# Nanobody changes against a Gemmata TIGR03067 domain-containing protein

Target, a TIGR03067 domain-containing protein from Gemmata: MVRFALLGSLVLALVSHAWAEDKKDMPKELVPFQGTWKVVKAEVKGEAVLEKDFAAGRFIFEGTKVTVIEDEKSKPDVGTFAVSNEKEPFTIDLVQPDDKALGIYKFDKDGKLTMCFATGKDATRPKEFDGKNAALLVLEKVKK

Starting nanobody (numbered sequentially, not by an antibody scheme): EVQLVESGGGLVQAGGSLRLSCVASGISISMARMAWYRQPPGNERDWVATIGFIFSSYADSVKGRFTVSRDNAKNTLYLQMNSLEPEDTATYYCWDHKYNIWGQGTLVTVSS

The predicted pose of the binder on its target:
Amino acid sequence: MVRFALLGSLVLALVSHAWAEDKKDMPKELVPFQGTWKVVKAEVKGEAVLEKDFAAGRFIFEGTKVTVIEDEKSKPDVGTFAVSNEKEPFTIDLVQPDDKALGIYKFDKDGKLTMCFATGKDATRPKEFDGKNAALLVLEKVKK
Amino acid sequence: EVQLVESGGGLVQAGGSLRLSCVASGISISMARMAWYRQPPGNERDWVATIGFIFSSYADSVKGRFTVSRDNAKNTLYLQMNSLEPEDTATYYCWDHKYNIWGQGTLVTVSS
Repeated sequence: MVRFALLGSLVLALVSHAWAEDKKDMPKELVPFQGTWKVVKAEVKGEAVLEKDFAAGRFIFEGTKVTVIEDEKSKPDVGTFAVSNEKEPFTIDLVQPDDKALGIYKFDKDGKLTMCFATGKDATRPKEFDGKNAALLVLEKVKK
Repeated sequence: EVQLVESGGGLVQAGGSLRLSCVASGISISMARMAWYRQPPGNERDWVATIGFIFSSYADSVKGRFTVSRDNAKNTLYLQMNSLEPEDTATYYCWDHKYNIWGQGTLVTVSS
């Protein structure tokens, strides 16, 4: 977070920048995620998920916020996300106050996003993109 | 044609554990938003836990003691209940958000 390295000259500006800087100071690794993504393929613990069961699924990334939608009428699940792209496999964490999902991600050359998340309590972050012991999701960005 | 059937209730001593099951038919639960509710004797139905696509959430009274999970191969939702207290005595129901369908319930009695 950017509580750092201001010259200390104009303390009055710090409070007014908190909200405005979320987009300007967004970590560069979050930029490819921004927008709305629909689920186009899913496998959970070795079982392919039928289209009728994932078709309404959406992930919406806005700044550091992530919104997860399971069906058209549900209240969205809202959390935050953070990623690391320092070492493959790249990691993504989806976080709520009382829960987190630990995952890995990749973007393909067609712009699709693949995410693979640990399932179950105490599960460790996946090390590979397969759905045997994890939830594997392929997503496409929704055009505006 | 969508059905939810709970099982696994029974009598258990305080401090004990119990796992409830909810078998679904007519839908896949793999990415479904589902929940557990409970109705204590003489009281209204209270929310216990929700499992969503990514996140799970819990009522304050059960956090740290109860865990919701699913087994996709069996199309079954679970509620693992640990450190049970007499106040956990209730009929437990599973619920599917998409179809607004409830199971028949399974009775849990926690004795001191």

All structures and shifts in binding were computed predictions, and none was checked by measurement.

## Candidate 1: R33Q, F53H, F55K

In the starting design, the first reference, binder R33 formed a salt bridge with target D77. Binder F53 lay against target F59, E70 and L137, and binder F55 against D77, L94, V95, Q96 and D99. Changing the three to Q, H and K was computed to be strongly unfavorable. No reliable pose emerged, perhaps because a charge pair and hydrophobic packing were removed together.

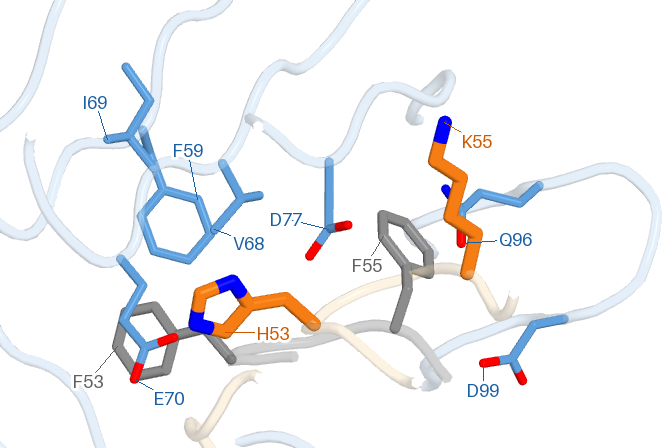
F53H and F55K near target F59, E70, D77 and Q96, with old side chains gray, new ones orange and target residues blue. Throughout, dashed lines are the polar contacts of just the one model drawn; some don't hold up in repeat predictions, and the text doesn't count them.

## Candidate 2: F55G, K98F

F55G removed the binder ring beside target L94 and Q96, while K98F replaced a CDR3 lysine that grazed target K52 and D71. The pair was expected to reduce affinity sharply, and the binder could not be placed confidently. Losing the ring was a plausible cause, though it was not tested alone.

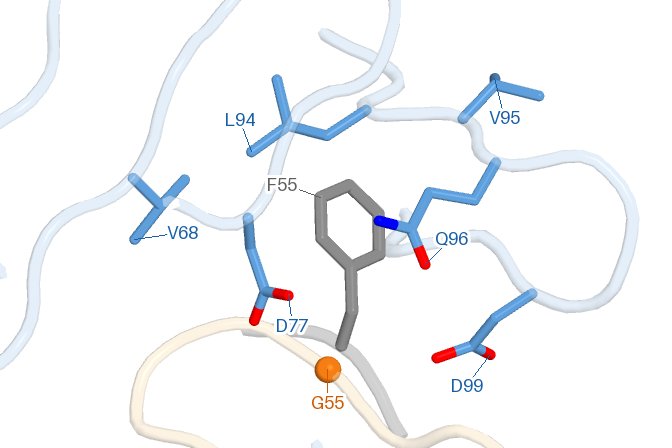
F55G, laid onto the earlier design's pose, near target D77, L94 and Q96.

## Candidate 3: G52S

Binder G52, in CDR2, made only marginal contact with target E70 and D77. Serine here was computed to be unfavorable, even though it hydrogen-bonded to both acids. The loop may have needed the small size or backbone freedom of glycine.

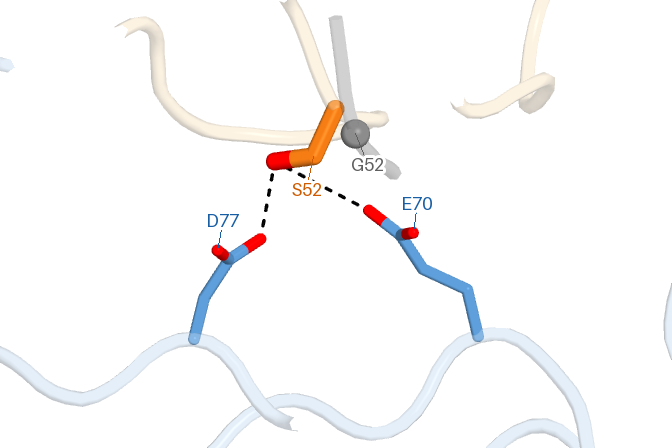
G52S beside target E70 and D77.

## Candidate 4: F55W

Binder F55, the CDR2 ring resting on target D77, L94, V95, Q96 and D99, became tryptophan. This was expected to enhance affinity, and the candidate became the reference. W55 kept those partners, reached target V66, V68, V78, G79 and K100, and hydrogen-bonded to the L94 backbone. The indole probably filled the site better while supplying a donor that phenylalanine lacks.

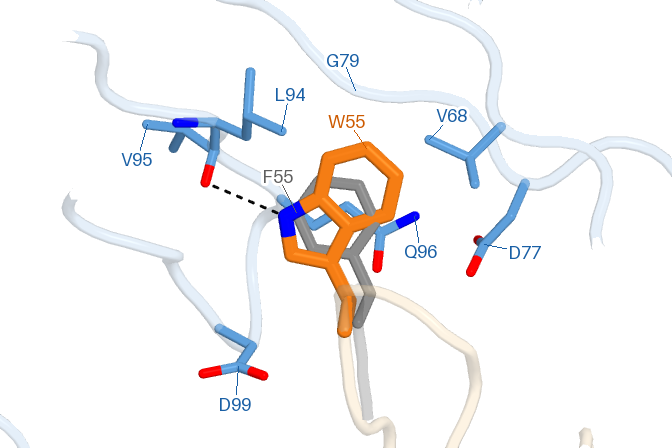
F55W among target V68, D77, G79, L94 and Q96.

## Candidate 5: I54L, W55F, H97N

Binder I54 sat against target F59, V68, L94 and F117, W55 bonded to the target's L94 backbone, and H97 in CDR3 touched target K73 and S74. Changing them to L, F and N was computed to be highly unfavorable. L54 traded V68 and L94 for A101, F55 lost the indole's hydrogen bond and much of its reach, and N97 kept only S74. Undoing the tryptophan likely explained part of the loss.

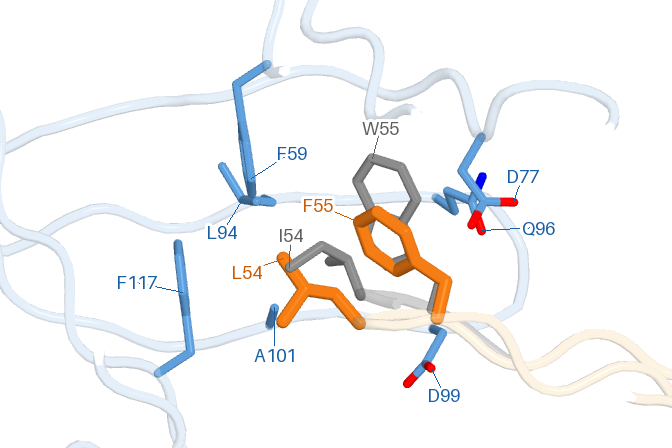
W55F and I54L near target F59, L94, Q96, A101 and F117.

## Candidate 6: S28R, H97D

Binder S28, in CDR1, brushed target D53, and binder H97 rested on target K73 and S74. With arginine and aspartate in their places, the design was expected to gain affinity, and it became the reference. R28 formed a salt bridge with target E47, while D97 kept S74 and hydrogen-bonded to the target's K75 backbone. Both charges seemed suited to their surroundings, an acid near R28 and a lysine-bearing loop near D97, but neither could be credited alone.

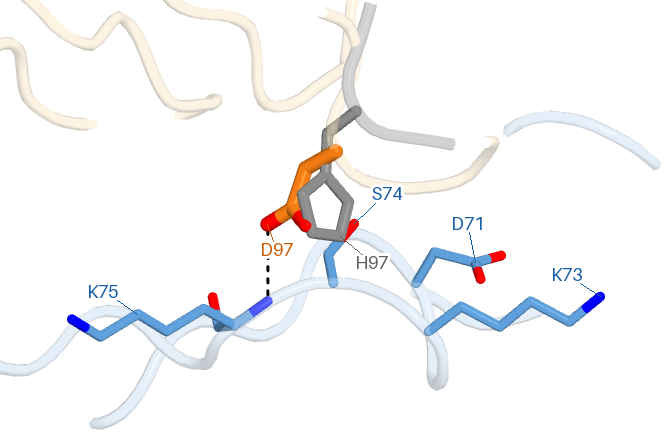
H97D beside target D71, K73, S74 and K75.

## Candidate 7: N100D

Binder N100, in CDR3, had no lasting contact with the target. Aspartate was expected to leave affinity essentially unchanged, and the change was not kept. D100 also found no steady partner, so its charge probably mattered little.

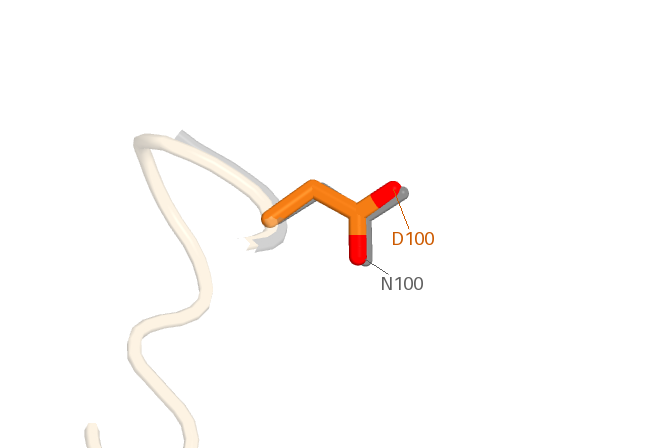
N100D, with no target residue close enough to be drawn.

## Candidate 8: W55Y

Tyrosine replaced binder W55, which spanned the target surface from V66 and G79 to L94 and K100. A large drop in affinity was expected. Y55 touched only target D77, L94 and Q96, and the backbone hydrogen bond disappeared. An aromatic ring with a donor was apparently not enough without the indole's size and geometry.

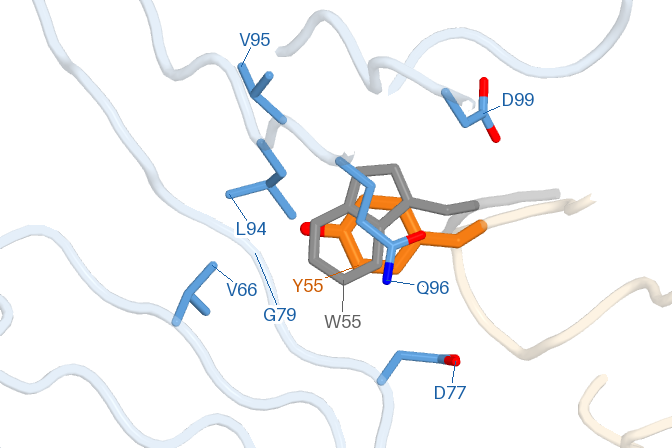
W55Y among target V66, D77, G79, L94 and Q96.

## Candidate 9: R33V

Binder R33, in CDR1, lay along target E70, S74 and K75 and paired with D77, though it came close to K75's like charge. Shortening it to valine was computed to be very unfavorable. V33 retained only E70, and binder F53 lost target V44 and A135. The arginine's reach and charge seemed to outweigh any repulsion.

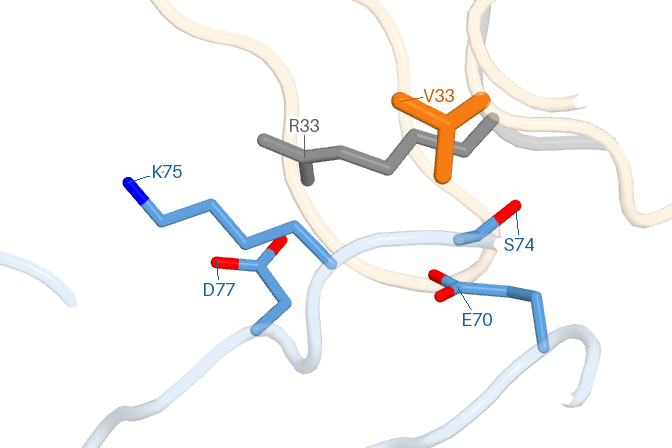
R33V near target E70, S74, K75 and D77.

## Candidate 10: R28V, W55D, S56T

This candidate changed binder R28, paired with target E47; W55, nestled against target L94; and S56, joined to target D99 by a backbone hydrogen bond. The combination was expected to reduce affinity greatly and gave no trustworthy pose. Aspartate at 55 was a likely contributor, since it replaced a broad ring with a negative charge near target D77 and D99.

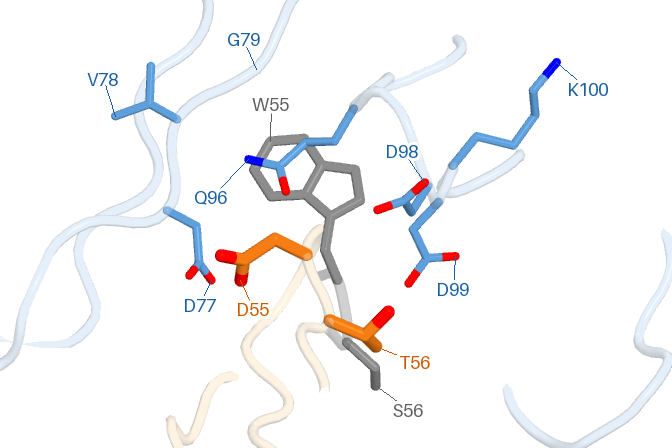
W55D and S56T near target D77, Q96, D98 and D99.

## Candidate 11: F53Y, D97L

Binder F53 contacted target V44, F59, E70, A135 and L137, and binder D97 bonded to the target's K75 backbone. Tyrosine and leucine at these positions were computed to be markedly unfavorable. Y53 shifted from V44, A135 and L137 toward G57 and V68. L97 lost the hydrogen bond, and binder K98 lost its salt bridge with target D71. A hydroxyl in a hydrophobic patch, a nonpolar group beside a polar loop, or both may have been responsible.

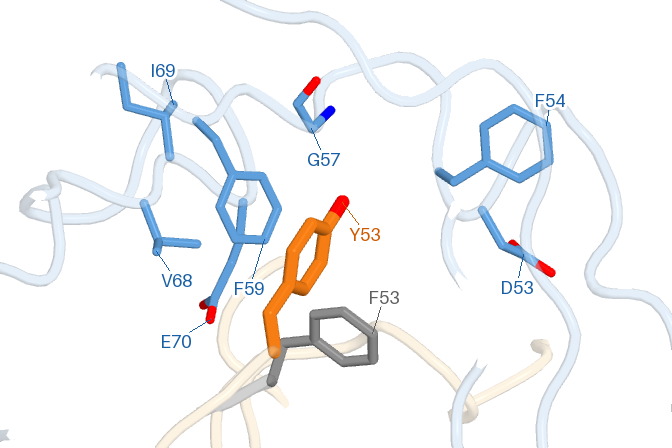
F53Y near target G57, F59, V68 and E70.

## Candidate 12: S56N

Binder S56, in CDR2, met target D99 through a backbone hydrogen bond. Asparagine was computed to be about neutral and was not carried forward. The bond persisted, as suited an interaction that depended little on the side chain.

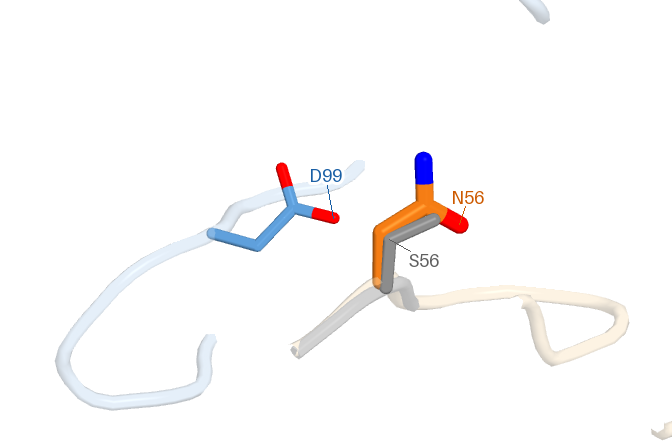
S56N beside target D99.

## Candidate 13: R28I, K98H

Binder R28 and K98 formed salt bridges with target E47 and D71, respectively. Exchanging them for isoleucine and histidine was expected to reduce affinity substantially. I28 leaned on target D53, while H98 hydrogen-bonded to D71 and touched K73. These contacts probably could not make up for the lost charge pairs, whose separate contributions remained unknown.

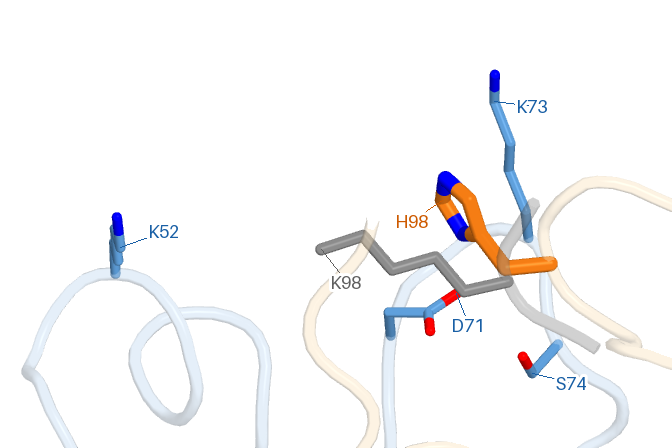
K98H near target K52, D71, K73 and S74.

## Candidate 14: G52R

Arginine took the place of binder G52, which only skimmed target E70. The change was computed to be strongly unfavorable. Yet R52 formed a salt bridge with target D77 and a hydrogen bond with Q96, while binder R33 lost its packing on target E70 and K75. As with serine, new polar contacts did not pay off, suggesting that a side chain here crowded the interface or strained the loop.

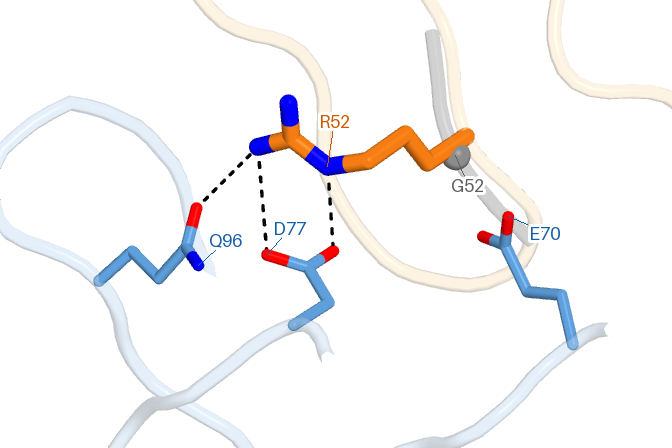
G52R beside target E70, D77 and Q96.

## Candidate 15: I54Q

Binder I54 occupied the hydrophobic patch formed by target F59, V68, L94 and F117. Glutamine was expected to reduce affinity. Q54 kept all these neighbors and added A101, so the likely cost lay in burying a polar amide among nonpolar groups.

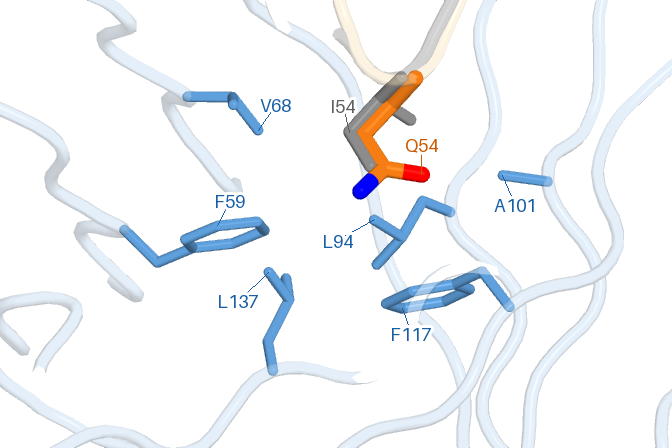
I54Q among target F59, V68, L94, A101 and F117.

## Candidate 16: F53L, I54L, S56E

Binder F53 and I54, which flanked target F59 and reached L137 and F117 respectively, both became leucine. Binder S56, bonded to target D99, became glutamate. Little net change in affinity was expected, and the reference stayed. L53 lost target V44 and A135, L54 lost V68, and E56 kept the backbone bond. New hydrogen bonds from binder S30, R70 and N72 to target E47, K45 and V44 may have offset the thinner packing.

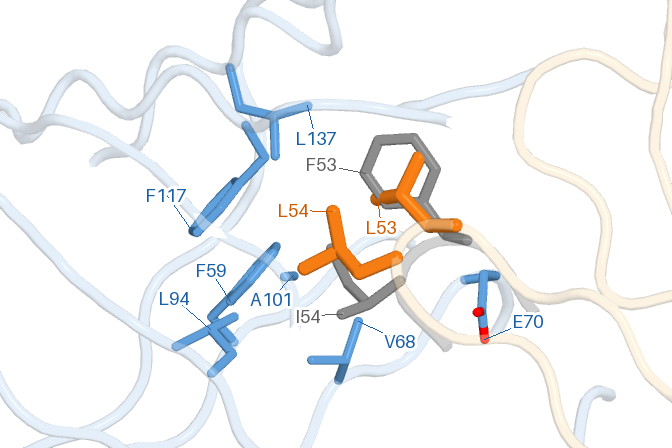
I54L and F53L near target F59, V68, L94, F117 and L137.

## Candidate 18's predecessor changes: A32P, S56G

Binder A32, in CDR1, had no steady target partner, whereas binder S56 made the backbone bond to target D99. Proline and glycine at these sites were computed to be highly unfavorable, and no dependable pose was found. Proline may have distorted CDR1, or glycine may have loosened CDR2, but the contacts did not settle the cause.

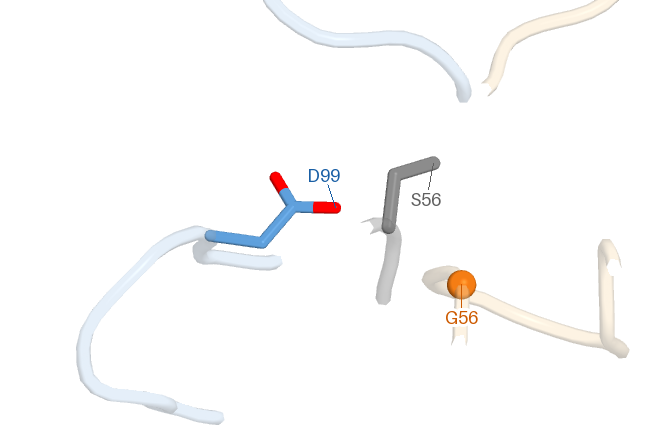
S56G beside target D99.

## Candidate 18: S30A, F53L, S56E

Binder S30, in CDR1, lightly touched target V44, E47 and V49. It became alanine, alongside leucine for F53, which lay on target F59 and L137, and glutamate for S56, next to target D99. This set was expected to enhance affinity and became the reference. A30 settled against E47, L53 retained F59, L137 and the backbone bond to E70, and E56 retained its bond to D99. Binder N72 gained a hydrogen bond to the target's V44 backbone. The advantage over candidate 16 could have come from A30, from keeping I54, or from both.

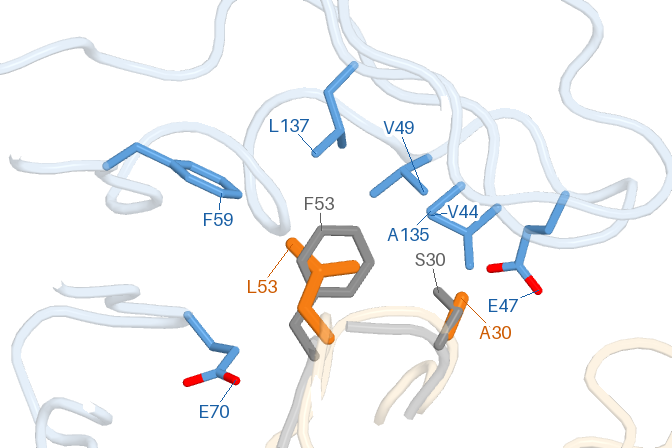
F53L and S30A near target V44, E47, V49, F59 and L137.

## The final design

Candidate 18 was the best overall, with a confidently modelled interface and a predicted affinity far above that of the start. It carried S28R, S30A, F53L, F55W, S56E and H97D.

Final nanobody: EVQLVESGGGLVQAGGSLRLSCVASGIRIAMARMAWYRQPPGNERDWVATIGLIWESYADSVKGRFTVSRDNAKNTLYLQMNSLEPEDTATYYCWDDKYNIWGQGTLVTVSS

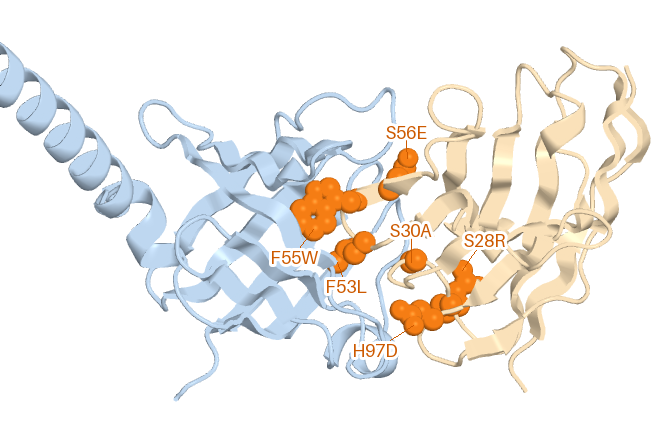
The final complex, with the target pale blue, the binder pale orange and side chains that differ from the start as orange spheres.

## What this target wants from a binder

The predictions favored a hydrophobic CDR2 at the center of the interface. Tryptophan at binder position 55 had the clearest support, covering the surface around target V68, G79 and Q96 and bonding to the L94 backbone. Position 54 suited isoleucine against target F59, V68, L94 and F117, while 53 accepted phenylalanine or leucine beside F59 and L137. Glycine was preferred at 52, and 56 tolerated serine, asparagine or glutamate while keeping its backbone bond to target D99.

Around this center, the predictions favored arginine at binder position 33, along target E70, S74 and K75. The best design also placed binder R28 and A30 against target E47, D97 against the K75 backbone and K98 against D71, although these positions were only varied in combination.

The predictions argued against a smaller side chain at 55, a polar one at 54, a shortened one at 33 and added bulk at 52, even when that bulk brought new hydrogen bonds or a salt bridge.